Substitutions in a minibinder against a Mov34/MPN/PAD-1 family protein

The target was a Mov34/MPN/PAD-1 family protein from Erythrobacteraceae.

Target sequence: MIDAVLIDRQVEEKMAKCTRRFAPLEAGGLILGTRKDGALHVVDITMPGTWDRHTRSSFYRSKKGHRYRALRLWRQSGGTIDWIGDWHSHPGFDTQPSGKDRRNWQRIVKLRKAPMLFPICDGKKTSFHLLASPLAKPQRLHLSEEDDWSCLYTCACSG

Starting binder, 64 residues: MADLDPEELKRLLREDPEAFDRYIRENFDFSPEQRERMRARLRKPSDSGLKAISVLLRLFSKDR

All structures and binding outcomes described here were predicted by computer, and none was measured at the bench.

The first mutant was A40L/L59V. Binder A40, in helix 3, rested on target W149, while L59, in helix 4, lay against target L6, A39, L40 and H41. The mutant scored far below the starting design, which remained the incumbent, or best so far. The new leucine still met W149, but valine traded L6 and L40 for target T34, and binder K51 and A52 lost their backbone hydrogen bonds to target E145. A short, branched side chain may have seated helix 4 differently.

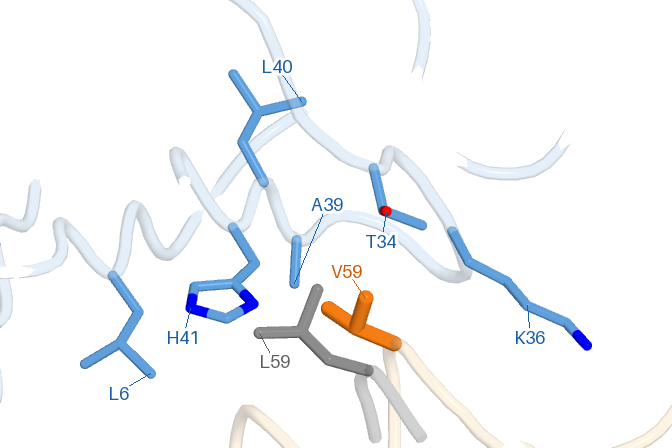
L59V beside target L6, T34, A39, L40 and H41, with the old side chain gray, the new one orange and target residues blue. Throughout, dashed lines are the polar contacts of just the one model drawn; the description keeps to bonds found in a majority of the models.

G49A/S61T changed a helix 4 glycine that grazed target E145 and a loop serine whose backbone hydrogen-bonded to target K36. It fell far below the incumbent. Threonine kept that bond, but alanine made no lasting contact, and the binder's two backbone bonds to E145 vanished again. Either added methyl group might have displaced the helix.

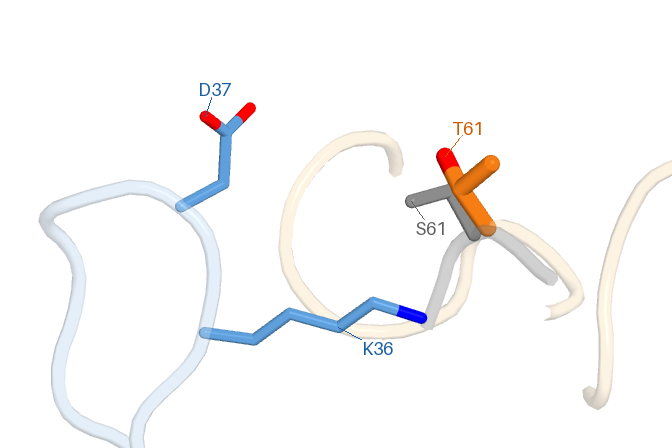
S61T near target K36 and D37.

In R37K/L56M, the original arginine in helix 3 packed against target W149, and the leucine in helix 4 against target L6. The score was far below the incumbent's. Lysine still reached W149, but methionine only brushed L6. Binder A40 and R41 left W149, and K51 lost its backbone bond to target E145, although binder S48 gained packing there. Both helices apparently sat less securely.

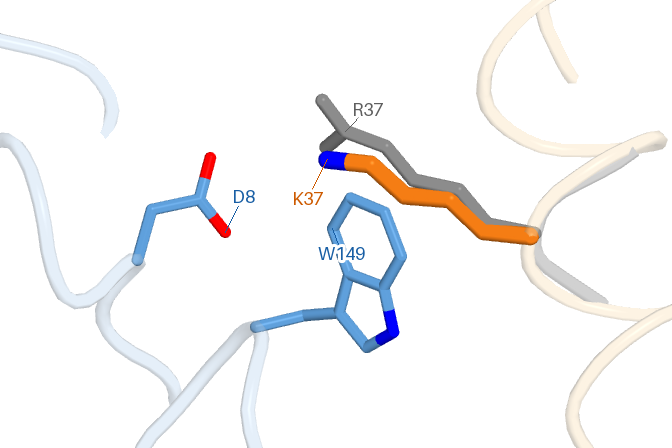
R37K with target D8 and W149.

R37F/V55I/L59W enlarged or reshaped three binder side chains: R37 on target W149, V55 on target A4 and L152, and L59 on the patch around target H41. It scored far below the incumbent. No reliable bound arrangement was predicted, so its contacts could not be read. Tryptophan may have been too bulky, but that was only a guess.

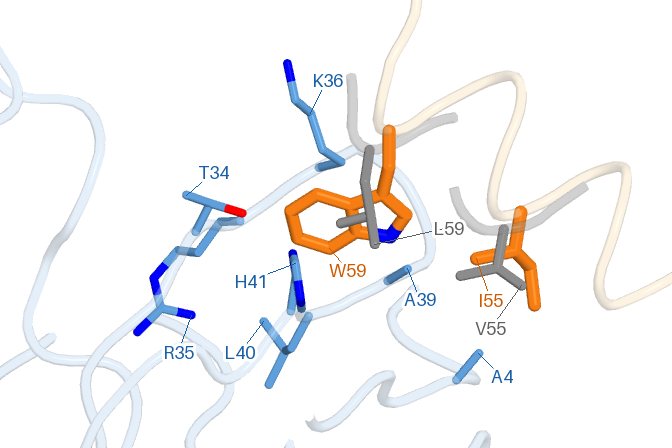
L59W and V55I with target A4, T34, K36, A39, L40 and H41.

E15R/A52I/V55T combined a helix 1 position that had no stable target contact with two in helix 4. Binder A52 offered only a backbone bond to target E145, and V55 touched target A4 and L152. This mutant scored above the starting design and became the incumbent. Isoleucine kept the bond and added packing against target L6, E145, E146, D147 and L152. Threonine retained only L152, and R15 stayed out of contact. Filling the space at 52 with a hydrophobic side chain was the likeliest benefit, although it was not tested alone.

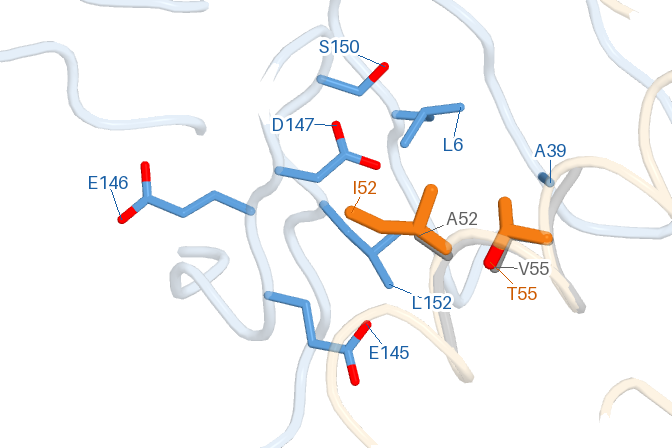
A52I and V55T among target L6, E145, E146, D147 and L152.

T55S/R58N/L59A shortened three helix 4 side chains. Binder T55 touched target L152 and L59 covered the H41 patch, while R58 formed a salt bridge with target D3 and hydrogen bonds to the backbone of target D37 and G38. The result came in below the incumbent. Serine hardly reached L6 or L152, alanine kept only H41, and asparagine bonded to the backbone of target K36 instead. Lost packing and lost charge pairing probably both mattered.

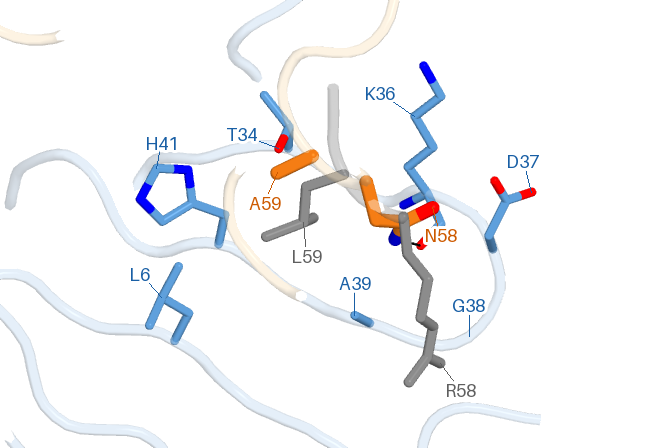
R58N and L59A near target K36, D37, G38, A39 and H41.

D47E/F60M altered an aspartate skimming target E145 and a phenylalanine lying on target H41, both in helix 4. It scored about level with the incumbent and was not kept. Neither replacement held a stable contact, suggesting that the original pair contributed little.

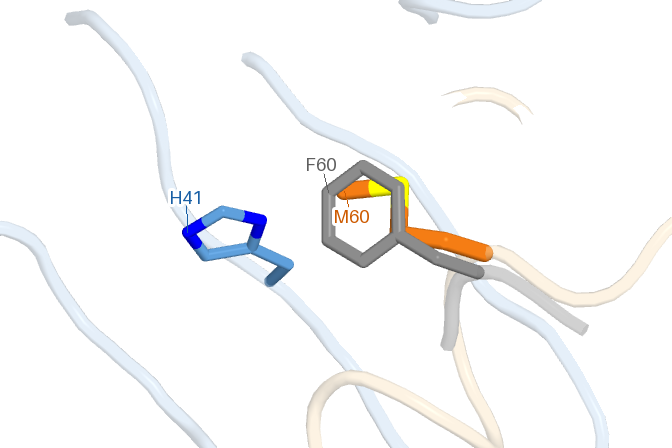
F60M beside target H41.

Next came L50Y/K51S/S61A. In helix 4, binder L50 grazed target E145, and K51 packed on it, bonded to it through the backbone and hydrogen-bonded to target S144. Binder S61 held target K36 through its backbone. The score was essentially unchanged, so the incumbent stayed. Tyrosine and serine both hydrogen-bonded to E145, and alanine preserved the K36 bond. Backbone bonds need no particular side chain, which may explain the tolerance.

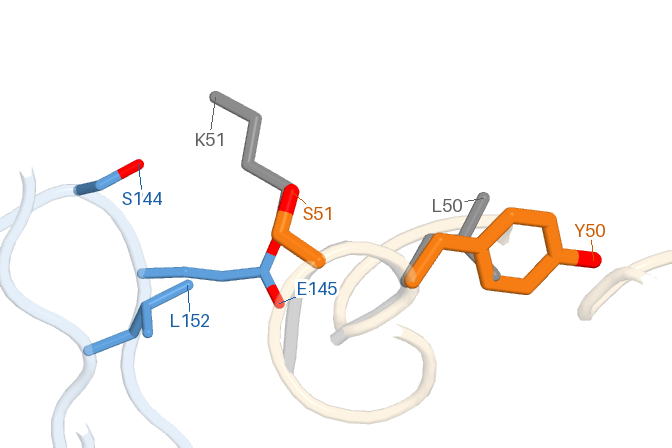
K51S and L50Y with target S144, E145 and L152.

R37V/I52K/D63E replaced the arginine on target W149, the isoleucine between target L6 and L152, and a loop aspartate paired with target K36. It landed far below the incumbent. Lysine formed a salt bridge with target D147 and hydrogen bonds to target S150, but lost L6. Valine moved to D147, binder A40 and R41 also left W149, and glutamate found no steady partner. The new polar contacts apparently could not repay the lost packing.

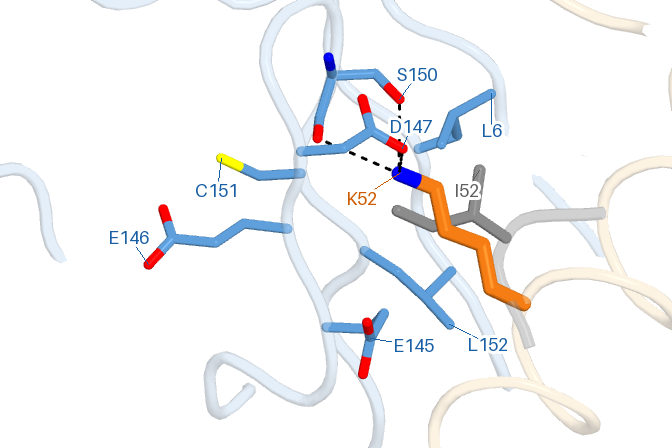
I52K among target L6, E145, D147, S150 and L152.

D47T/I52N/S61Q changed the same well-packed isoleucine, along with binder D47 at the edge of target E145 and S61 at target K36. This too scored far below the incumbent. Threonine and glutamine behaved much like their predecessors. Asparagine hydrogen-bonded to target D147 and S150 but gave up L6 and L152, and binder R41 lost its bond to S150. As with lysine, a polar group seemed a poor use of this partly hydrophobic site.

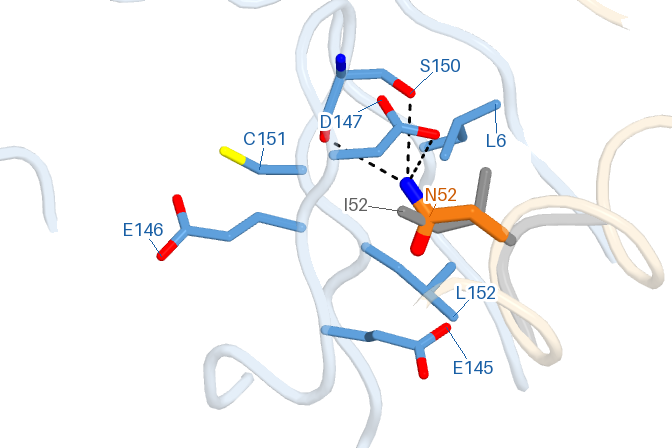
I52N with target L6, E145, D147, S150 and L152.

A40P/L59I revisited the alanine on target W149 and the leucine on target L6, A39, L40 and H41. The mutant finished far below the incumbent. Proline still touched W149, but isoleucine lay against target D3 and G38, away from the leucine's patch. Proline lacks the backbone NH that a helix uses, and isoleucine branches close to the backbone, so either could have disturbed the fit.

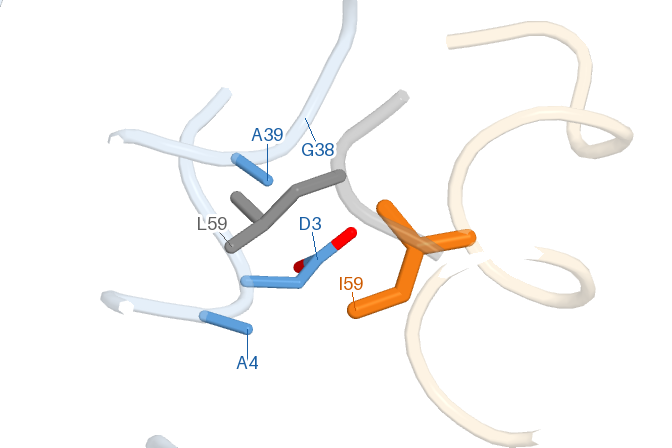
L59I near target D3, A4, G38 and A39, with the old binder overlaid on the new pose.

G49A/L59F added bulk at the glycine beside target E145 and at the leucine on the target H41 patch. Its score dropped far below the incumbent's. Alanine just reached target D147, and phenylalanine exchanged target L6 for K36. Binder I52 lost L6 too, R58 lost its bond to target G38, and D63 its salt bridge to K36. The ring may have pushed helix 4 out of place, though G49A had also appeared in an earlier low-scoring mutant.

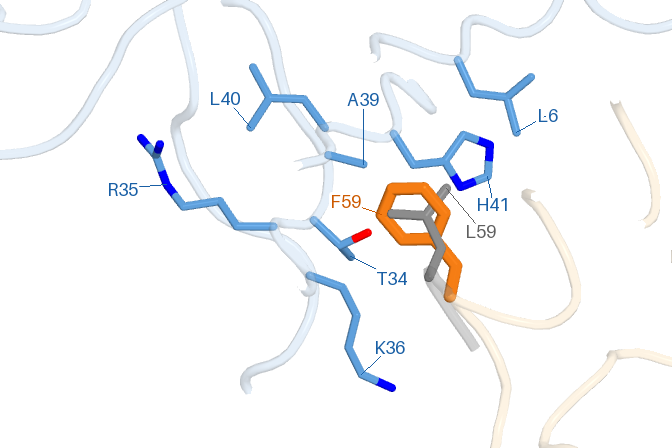
L59F against target L6, K36, A39, L40 and H41.

In G49R/L50K/R58K, the first two binder residues lay loosely by target E145, while R58 engaged target D3, D37 and G38. It scored below the incumbent. The new arginine reached target E146 and D147, and K50 remained marginal. K58 merely packed against D37, without the salt bridge or backbone bonds. Positive charge alone seemed insufficient here, perhaps because arginine's broad guanidinium group can serve several partners at once.

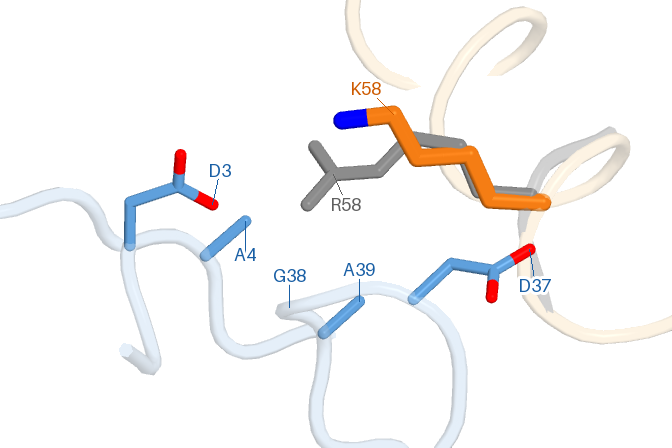
R58K near target D3, D37 and G38.

K51R/T55I substituted the lysine at target S144 and E145 and the threonine on target L152. The mutant roughly tied with the incumbent, which was retained. Arginine reproduced the lysine's contacts, and isoleucine added target A4 and L6, while binder L59 lost target L40. The wider packing at 55 brought no evident net gain.

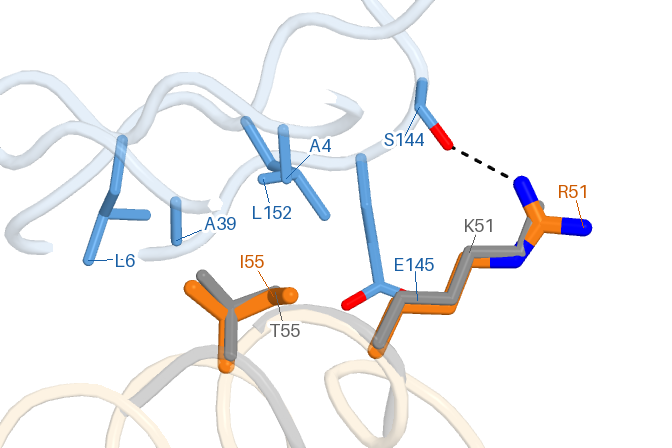
K51R and T55I with target A4, L6, S144, E145 and L152.

R37K/T55I paired that substitution, at the threonine on target L152, with one at the arginine on target W149. Again the score was about even, and neither was carried forward. Lysine kept W149 and isoleucine gained target A4, while binder R58 and L59 lost target G38 and L40, respectively. The tolerance of lysine here cast suspicion on L56M in the earlier R37K/L56M mutant, although the backgrounds differed.

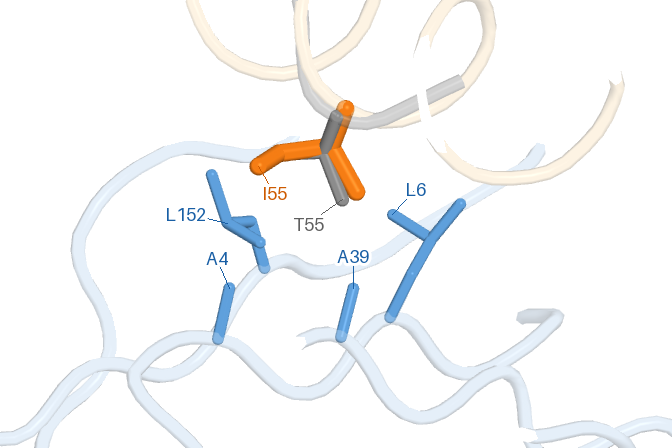
T55I beside target A4, L6, A39 and L152.

F60Y/S61A changed the phenylalanine on target H41 and the serine whose backbone held target K36. It scored above the incumbent and replaced it. Tyrosine packed against and hydrogen-bonded to both target T34 and H41, and alanine kept the K36 bond. Binder R58 gained a salt bridge to target D37, though L59 lost target L6. Since S61A had appeared in a neutral mutant, the added hydroxyl, anchoring the ring to polar neighbors, was the more plausible cause.

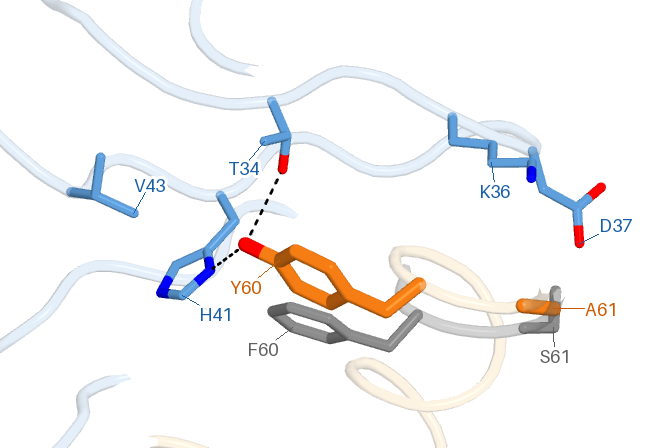
F60Y and S61A with target T34, K36 and H41.

R41L/Y60F removed that hydroxyl along with a helix 3 arginine that paired with target D147, packed on W149 and hydrogen-bonded to S150. The mutant scored below the new incumbent. Leucine offered only packing, on D147 and W149, and phenylalanine touched only H41. Binder R37 took over the bonds to D147 and S150, but A40 left W149 and S48 left target E145. Lost polar contacts at either substituted position could have explained the decline.

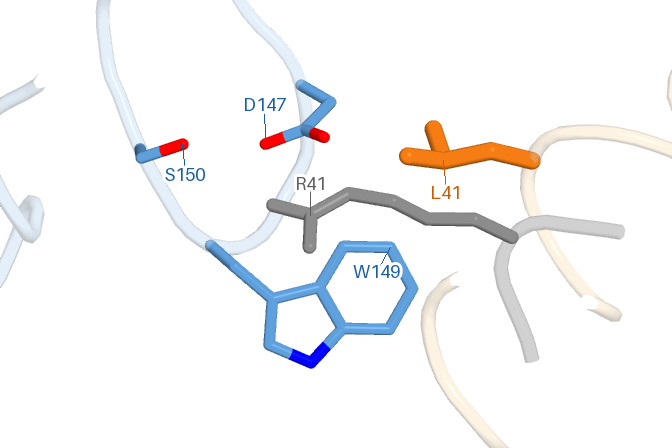
R41L beside target D147, W149 and S150.

A40K/L56F/L59F enlarged the alanine on target W149, the leucine on target L6 and the leucine on target A39, L40 and H41. It came out far below the incumbent. Lysine kept W149, F56 added H41, and F59 extended to target T34, R35 and K36. However, binder I52 lost L6, R58 its salt bridge to target D37, and Y60 its hydrogen bond to T34. The rings probably made their extra contacts by crowding useful neighbors.

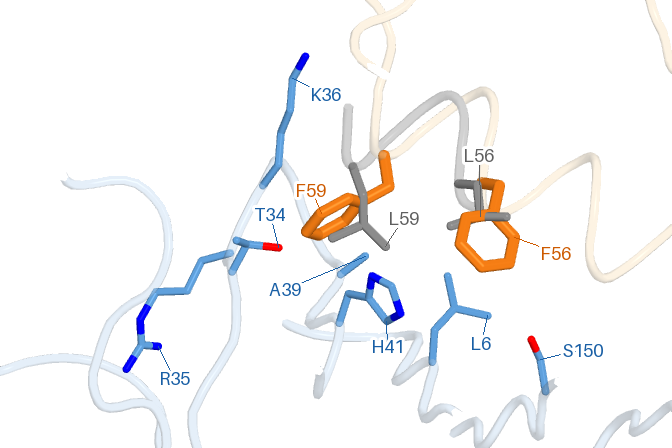
L59F and L56F among target L6, T34, R35, K36, A39 and H41.

L56A/R58D trimmed the leucine on target L6 and reversed the charge of the arginine paired with target D3 and D37. It scored below the incumbent. Alanine scarcely reached L6, though binder L59 regained it, and aspartate only skimmed target K36 and D37. Reduced packing and a negative charge near two target aspartates were both plausible costs.

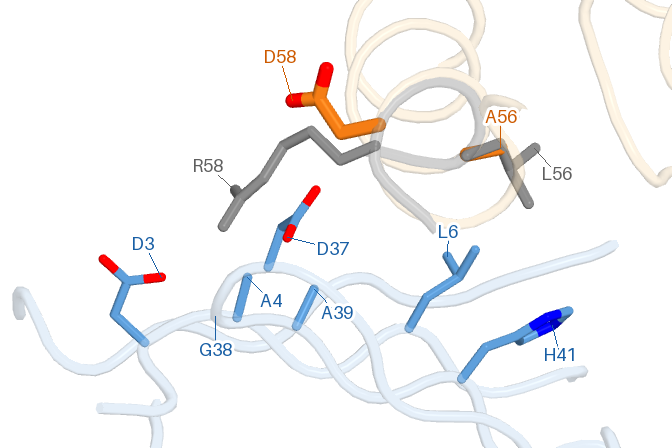
R58D and L56A with target D3, L6, D37 and G38.

The best design overall carried E15R/A52I/V55T/F60Y/S61A. It scored above the start, and its interface was predicted with confidence.

Final binder: MADLDPEELKRLLRRDPEAFDRYIRENFDFSPEQRERMRARLRKPSDSGLKIISTLLRLYAKDR

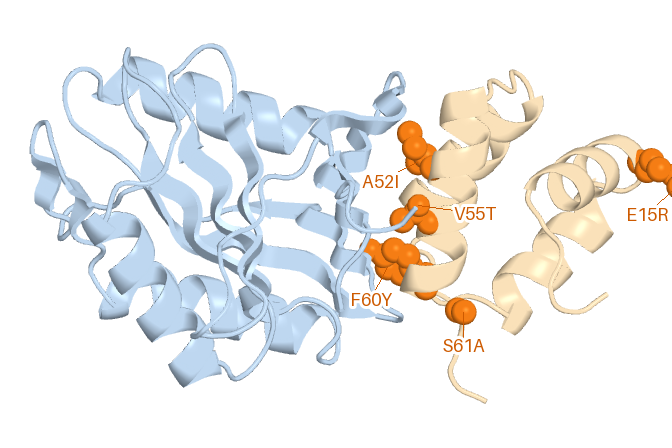
The whole final complex, with the target pale blue, the binder pale orange and the side chains that differ from the start as orange spheres.

The predictions favored a binder whose helix 4 laid closely fitted hydrophobic side chains across the target's strands: isoleucine at 52 by target L6 and E145 to D147, leucine at 56 on L6, and leucine at 59 on A39, L40 and H41. Polar support came from binder Y60 at target T34 and H41, R58 at target D3, D37 and G38, and D63 at target K36. In helix 3, they favored keeping A40 and R41 on target W149, with R41 also bonding to target D147 and S150. Binder positions 51, 55 and 61 appeared more forgiving.

The predictions argued against polar residues at binder position 52, bulky rings at 56 or 59, and replacing R58, even with lysine. Every mutant that altered binder A40, G49 or L59 also scored lower, though substitutions always came in groups, leaving individual effects uncertain. Added contacts generally raised the score only when most of the surrounding interface stayed in place.